User: The target is the death domain of Pelle from Drosophila melanogaster: GSHMSHLDNTMAIRLLPLPVRAQLCAHLDALDVWQQLATAVKLYPDQVEQISSQKQRGRSASNEFLNIWGGQYNHTVQTLFALFKKLKLHNAMRLIKDYVSEDLHKYI

The starting binder is a nanobody: QVQLQESGGGLVQPGGSLRLSCAASGTSSISPDSGWYRQAPGKERELVASIFGGIIELYAESVEGRFTISRDNVKNTLYLQMNSLKPEDTAMYYCRDFETGSWGQGTQVTVSS

A model of the two together, with the target as the first chain:
């Protein structure tokens, strides 16, 4: 068996497995909720324009949000989970539930 | 190791207010990912309020609208403002640092006539 650390609840967003991140971004892009995400975390106007520009080029707005917010602010998957709960994005929560503390599963 | 200490508990009448504080010892500070749990006698410990990234607040349904979690970045102190207290809020309250998994020793809140 694996001898994994209990530090999974502090996982950086950039460390999400690529298949999980791809599913999450596809889901969020289909809902077109990137502006709600950006507003909730109070991104600066130039960061909002960065995401908007990538979307205009046909790229995933949700993926760019995660690059900016997850990389620049060094936020964790638990922070992302809490953001999804606040915005009532329950299916997004389910996609990442295995990467947060079980104490938080009651919020799904 | 980070050691957390809660304070601010006590006896209060229904409808009253209390503010709980949680501070880390030494040169440590409590993580921006942190929260408050409570445990009443004979019940499971439950998460009642949490803050993530220093900005995203979540609450248990039973306390939403009455409790407010906050963090003072200068003092590195986590707070729980508890308003409109009910006898059902009677419990030992614990803070937790979600990054380290550390717990405080608890502070008793008793809401009684």
């Amino acid at each position: 068996g694996s001898h994994m650390s209990h530090l999974d609840n502090t996982m950086a967003i950039r460390l999400l497995p690529l298949p999980v991140r791809a599913q999450l971004c596809a889901h969020l892009d289909a809902l077109d909720v990137w502006q709600q995400l950006a507003t909730a975390v109070k991104l600066y106007p130039d960061q909002v324009e960065q995401i908007s520009s990538q979307k205009q080029r046909g790229r995933s707005a949700s993926n760019e949000f995660l690059n900016i917010w997850g990389g620049q602010y060094n936020h964790t998957v638990q922070t992302l989970f809490a953001l999804f709960k606040k915005l009532k994005l329950h299916n997004a929560m389910r996609l990442i539930k295995d990467y947060v503390s079980e104490d938080l599963h009651k919020y799904i | 190791q980070v050691q957390l200490q809660e304070s601010g508990g006590g006896l209060v009448q229904p409808g009253g207010s209390l503010r709980l504080s949680c501070a880390a010892s030494g040169t440590s500070s409590i993580s921006p990912d942190s929260g408050w749990y409570r445990q009443a006698p004979g019940k499971e410990r439950e998460l009642v309020a949490s803050i993530f990234g220093g900005i995203i607040e979540l609450y248990a349904e039973s306390v939403e609208g009455r409790f407010t979690i906050s963090r003072d970045n200068v003092k590195n102190t986590l707070y729980l403002q508890m308003n409109s207290l009910k006898p059902e809020d009677t419990a030992m309250y614990y803070c937790r640092d979600f990054e380290t998994g550390s717990w405080g020793q608890g502070t008793q809140v008793t809401v009684s006539s």

Where do they meet?

Reply: The site is largely helical, with flanking loops. Numbering is sequential along each chain, not by an antibody scheme. The binder's CDR2 lies against the target helix carrying Gln78, Thr79 and Ala82, and CDR1 reaches target Thr76. The framework meets target Asp103, Lys106 and Tyr107, while CDR3 reaches target Asn9, Thr10 and Asp103. All structures and outcomes here are predictions from a model, untested by experiment.

User: Round 1 makes F52L and F98R in the binder. What happens?

Reply: The pair is inferior by the score, so the starting design remains the incumbent. Binder Phe52, in CDR2, rests against target Gln78, Thr79, Ala82 and Leu104, and Phe98, in CDR3, has a backbone hydrogen bond with target Asn9. The variant cannot be placed reliably, and this round does not separate the two mutations.

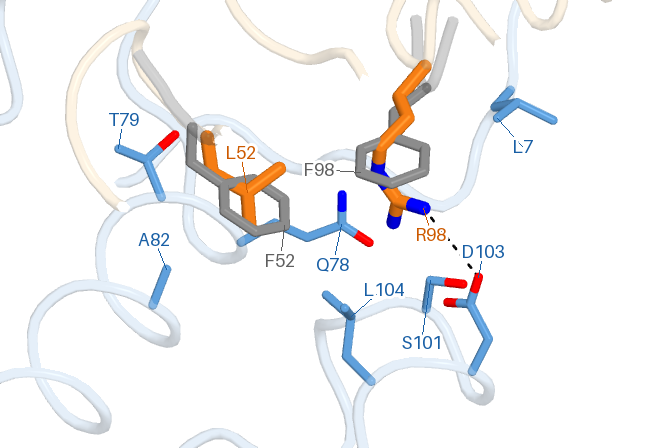
F52L and F98R near target Gln78, Ala82 and Leu104, with old side chains gray, new ones orange and target residues blue. The close-ups each come from a single predicted structure, whose polar contacts are dashed; the text follows the consensus of the predictions, so the two can differ.

User: What about L58D with R96N?

Reply: The calculation disfavors them. Binder Leu58, in CDR2, lies against target Ala82, Lys85 and Tyr107, while CDR3's Arg96 forms a salt bridge with target Asp103. The variant's placement is uncertain. Putting a carboxylate into a nonpolar contact could be costly, as could removing the positive charge.

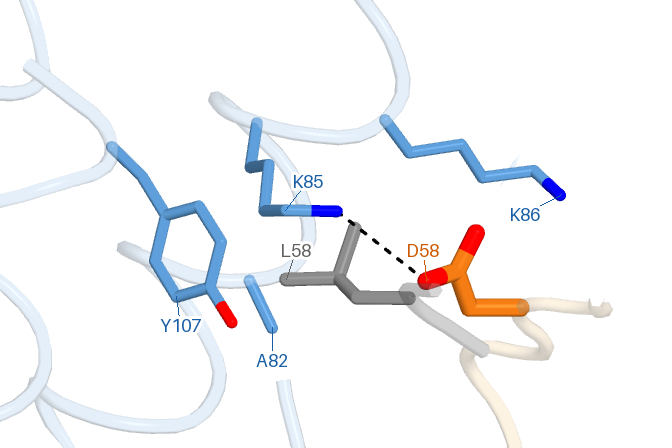
L58D beside target Ala82, Lys85, Lys86 and Tyr107.

User: And F98A by itself?

Reply: It is predicted to be neutral and is not kept. Binder Ala98 only grazes target Leu7, Asp8 and Thr10. The backbone bond to target Asn9 disappears, along with the salt bridge from binder Arg96 to target Asp103, which suggests that neither is essential.

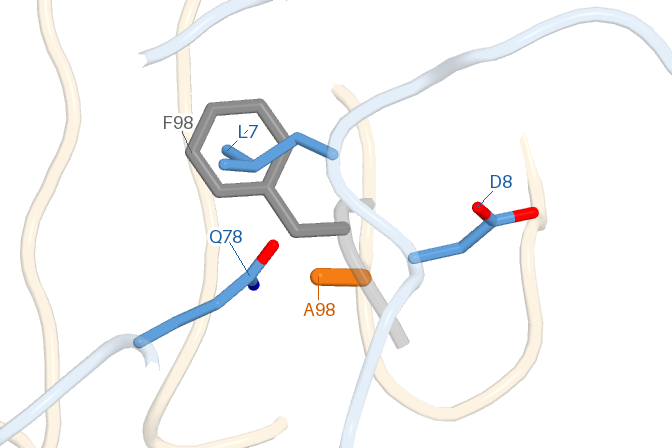
F98A with target Leu7, Asp8 and Gln78.

User: Round 4 tries P32Y in CDR1.

Reply: It is superior by the score and becomes the incumbent. Binder Pro32 has no consistent partner, whereas Tyr32 leans on target Asn74, probably because its larger ring can reach that loop. Binder Asp33 also gains contact with target Thr10, while binder Phe98 gives up its backbone bond to target Asn9.

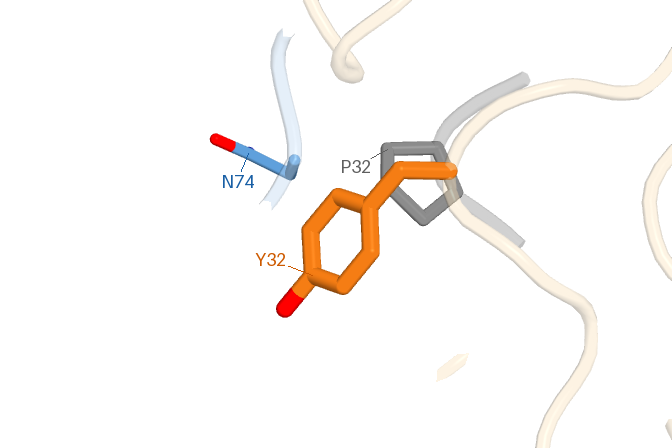
P32Y next to target Asn74.

User: With Tyr32 in place, how do L58N and Y59G fare?

Reply: They are predicted to be strongly deleterious. In the incumbent's CDR2, Leu58 covers target Ala82, Lys85 and Tyr107, and Tyr59 just brushes that same tyrosine. No dependable arrangement emerges for the variant. A polar residue again replaces the leucine, but glycine may also loosen the backbone, so the cause stays open.

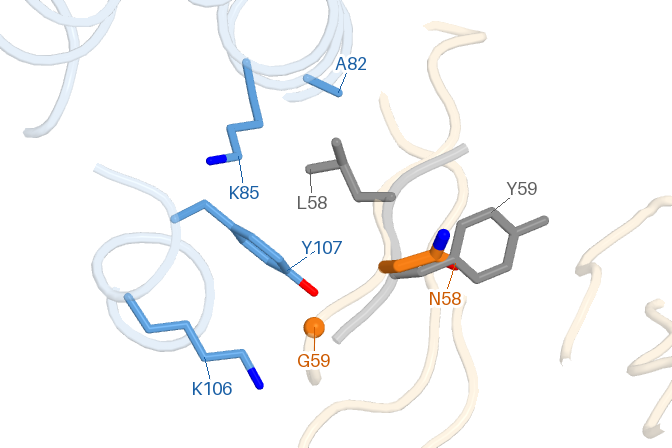
L58N and Y59G laid onto the earlier design's pose, by target Ala82, Lys85 and Tyr107.

User: What does G53K do?

Reply: It is far inferior by the score. Binder Gly53, in CDR2, makes backbone hydrogen bonds with target Asn74 and Thr79. The lysine variant has no trustworthy placement, plausibly because such a close backbone approach leaves no room for a long side chain.

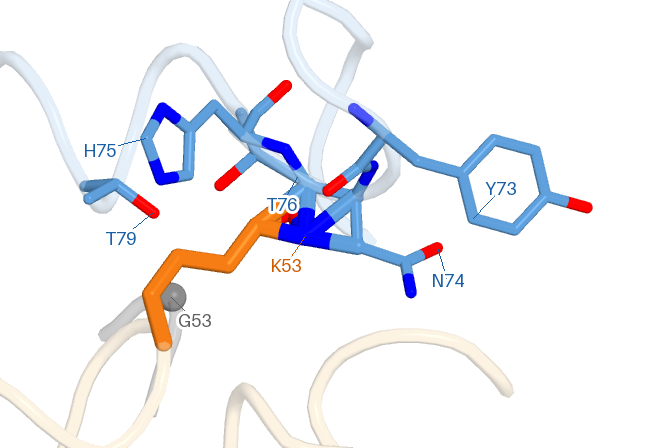
G53K among target Tyr73, Asn74, His75, Thr76 and Thr79.

User: Round 7 is F52T.

Reply: This is strongly disfavored by the calculation. The ring of binder Phe52 spans from target Gln78, Thr79 and Ala82 to Leu104. With threonine the model cannot settle on a complex, and a small polar side chain probably leaves too much of that surface uncovered.

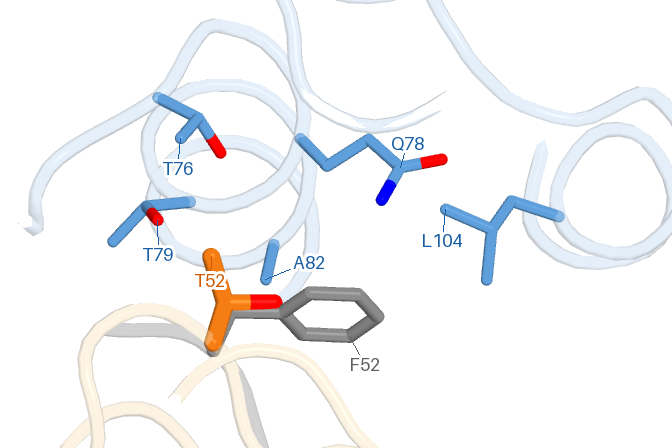
F52T laid onto the earlier design's pose, by target Gln78, Thr79, Ala82 and Leu104.

User: And F52L alone?

Reply: It is predicted to be deleterious, so the phenylalanine stays. Binder Leu52 retains target Gln78 and Ala82 but loses Thr79 and Leu104. A new hydrogen bond from binder Asp33 to target Gln78 and contact between binder Leu47 and target Asp103 do not compensate. Hydrophobicity seems insufficient without the ring's breadth.

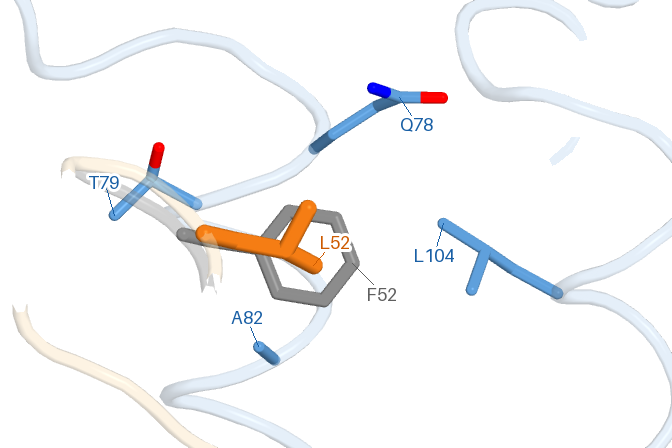
F52L with target Gln78, Thr79, Ala82 and Leu104.

User: Round 9 combines D33E and I55F.

Reply: The calculation favors the pair, and both join Tyr32 in the incumbent. In CDR1, Asp33 touches target Thr10 and hydrogen-bonds to Thr76; Glu33, one methylene longer, rests against target Thr76 and bonds to both it and Thr79. In CDR2, Ile55 hardly reaches target His75, while Phe55 sits against target Val41. Extra reach may help at either position, but neither mutation can be credited alone.

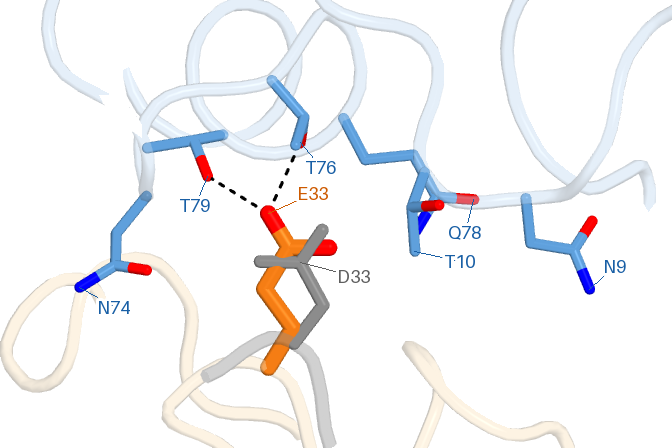
D33E near target Thr10, Thr76, Gln78 and Thr79.

User: How does I56P do on that background?

Reply: It is much inferior by the score. Binder Ile56, in CDR2, fits against target Ala82, Leu83 and Lys86, and the proline variant cannot be positioned with confidence. Proline restricts the backbone and removes its amide hydrogen, so it may distort the loop as well as sacrifice nonpolar contact.

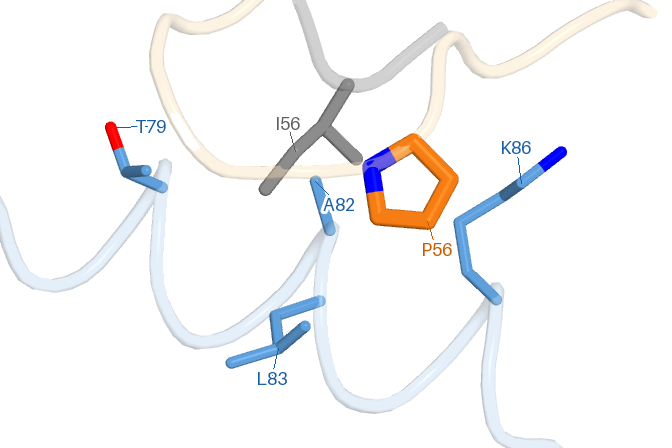
I56P laid onto the earlier design's pose, by target Ala82, Leu83 and Lys86.

User: What about F55M?

Reply: The prediction is neutral, and the incumbent stands. Binder Met55 only skims target Val41, where Phe55 makes fuller contact. That contact therefore appears to contribute little.

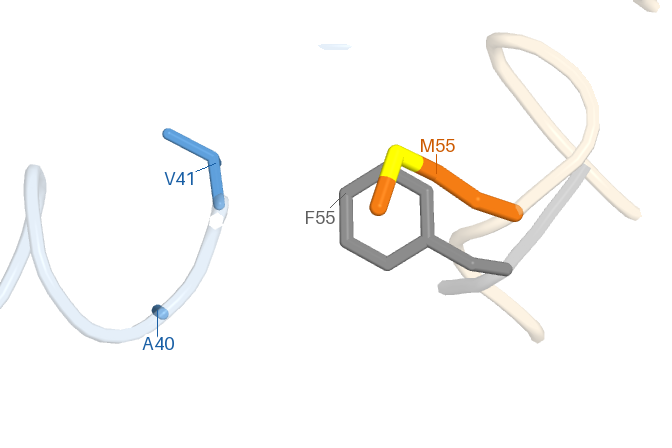
F55M beside target Ala40 and Val41.

User: Round 12 pairs E33T with R96Q.

Reply: They are heavily disfavored by the calculation. Binder Thr33 loses the glutamate's hydrogen bonds to target Thr76 and Thr79, and merely grazes target Asn74 and Thr79. Binder Gln96 exchanges the salt bridge with target Asp103 for a hydrogen bond to target His6. Since round 3 loses that bridge without penalty, position 33 is the likelier cause, though it is not isolated here.

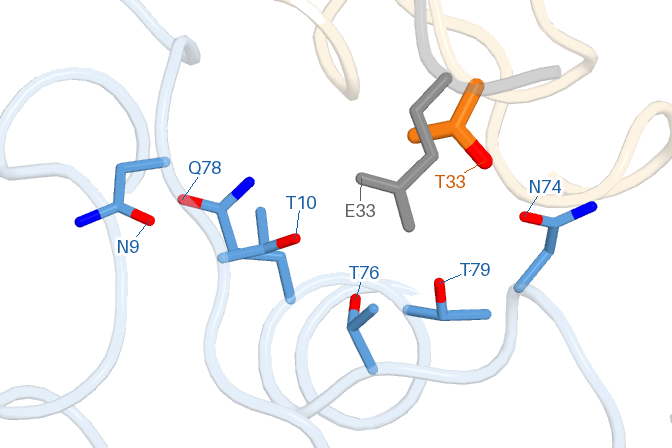
E33T near target Asn74, Thr76 and Thr79.

User: And Y59F?

Reply: It is about level by the score and is not adopted. Binder Tyr59 has marginal contact with target Tyr107, and Phe59 makes a backbone hydrogen bond to it, while binder Ile56 loses touch with target Lys86. The hydroxyl at position 59 seems dispensable.

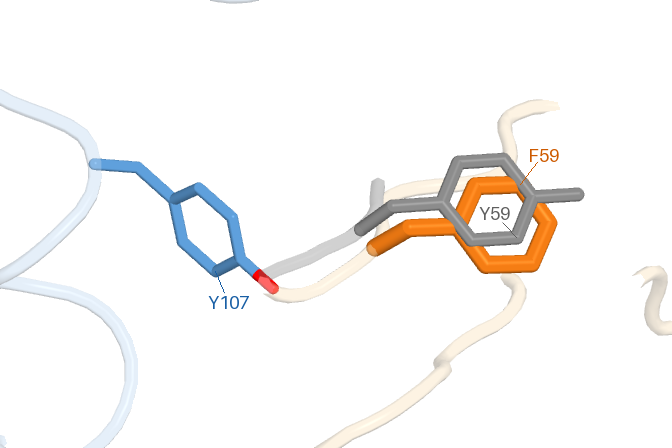
Y59F next to target Tyr107.

User: Round 14 tries F98W.

Reply: It is predicted to be beneficial and is carried forward. Binder Phe98 lightly touches target Asn9, Thr10 and Gln78; Trp98 does likewise and also brushes target Ser101. The larger ring may cover this edge more fully, but such faint contacts do not really explain the gain.

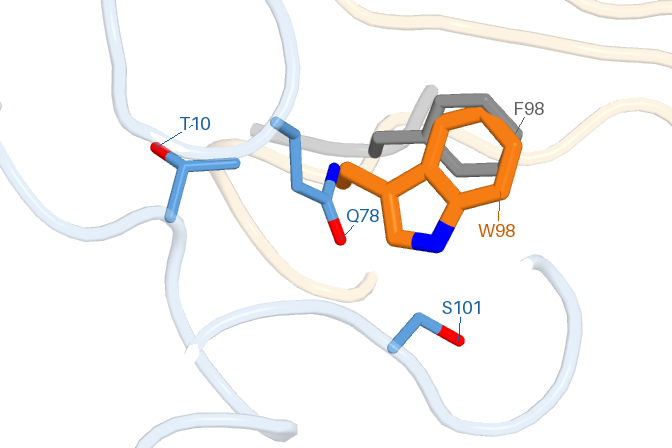
F98W with target Thr10, Gln78 and Ser101.

User: What happens with Y32L?

Reply: The calculation is indifferent, so the tyrosine remains. In this incumbent, binder Tyr32 only grazes target Asn74, and Leu32 finds no lasting contact. The gain in round 4 may thus owe something to removing proline, beyond adding a ring.

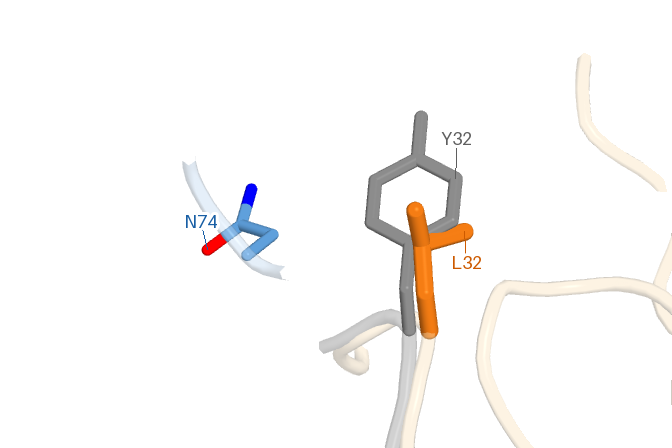
Y32L beside target Asn74.

User: And S50I in CDR2?

Reply: It is predicted to be severely deleterious. Binder Ser50 just reaches target Leu104, and Ile50 has no stable partner. Binder Trp98 gains contact with target Leu104, but binder Leu47 and Ile56 lose their packing against target Asp103 and Lys86, respectively. The branched side chain may be displacing its neighbors.

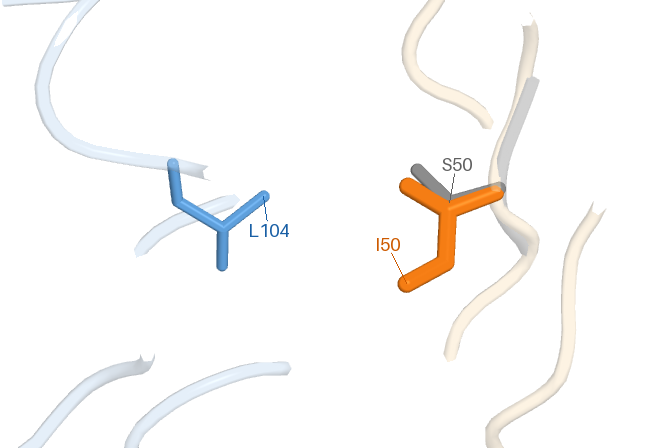
S50I near target Leu104.

User: Round 17 makes F52V and E99M.

Reply: The variant is far inferior by the score. Binder Val52 keeps target Gln78 and Ala82 but loses Thr79 and Leu104. In CDR3, Glu99 skims target Thr10 and Tyr73, and Met99 skims target His6 and Leu7 instead. Binder Glu33 loses its hold on target Thr76 and Thr79. Meanwhile binder Glu46 gains a salt bridge to target Lys106, and binder Leu47 and Ser50 engage target Tyr107, suggesting a shifted binder. This fits the other replacements of Phe52, although E99M may contribute.

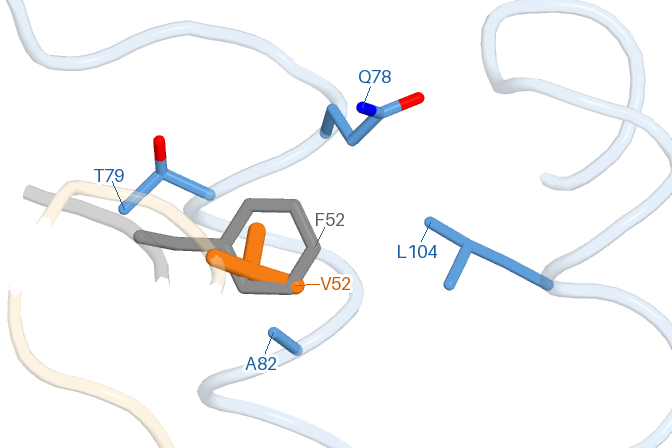
F52V with target Gln78, Thr79, Ala82 and Leu104.

User: What about F55Y?

Reply: It is favored by the calculation and becomes the incumbent. Binder Phe55 rests on target Val41, whereas Tyr55 lies against target His75 and hydrogen-bonds to it and to target Trp69. The added hydroxyl plausibly anchors the ring to these polar partners. Binder Tyr32 gains contact with target Tyr73 and binder Gly53 a backbone bond to target Asn74, while binder Glu33 loses a hydrogen bond to target Gln78.

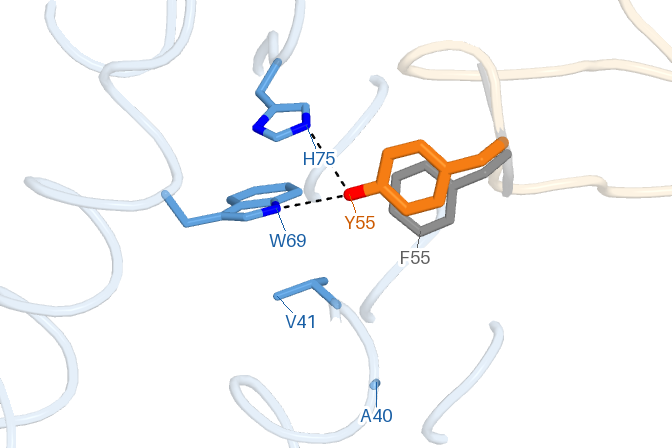
F55Y among target Ala40, Val41, Trp69 and His75.

User: Which design is best overall?

Reply: The one carrying P32Y, D33E, I55Y and F98W, which is far superior to the start by the score: QVQLQESGGGLVQPGGSLRLSCAASGTSSISYESGWYRQAPGKERELVASIFGGYIELYAESVEGRFTISRDNVKNTLYLQMNSLKPEDTAMYYCRDWETGSWGQGTQVTVSS

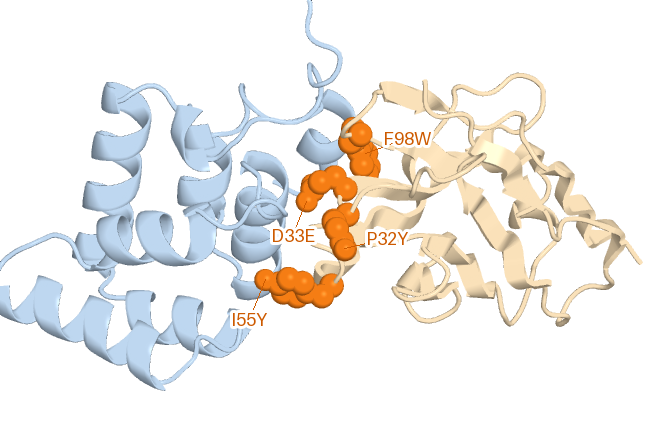
The whole final complex, with the target pale blue, the binder pale orange and side chains that differ from the start as orange spheres.

User: So what does this target want from a binder?

Reply: The predictions favor a nonpolar CDR2 core around target Ala82. Binder Phe52 is the clearest case: its ring reaches target Thr79 and Leu104, and every variant with a smaller residue there is disfavored. Binder Ile56 and Leu58 extend the core toward target Leu83, Lys85 and Tyr107, though the evidence for them comes only from proline or paired mutations.

Around that core, the predictions favor hydrogen bonds with enough reach: binder Tyr55 to target Trp69 and His75, and probably binder Glu33 to target Thr76 and Thr79. At the edges they prefer tryptophan at binder position 98, which ends up against target Asn9 and Ser101, and accept tyrosine or leucine at 32. Framework Tyr37, Leu47 and Ala60 meet target Asp103, Lys106 and Tyr107 in the final model, but no round mutates them.

The calculations argue against shrinking binder Phe52, adding bulk at Ser50 or Gly53, and placing proline at 56. Less certainly, they also disfavor a polar residue at 58 or a short one at 33.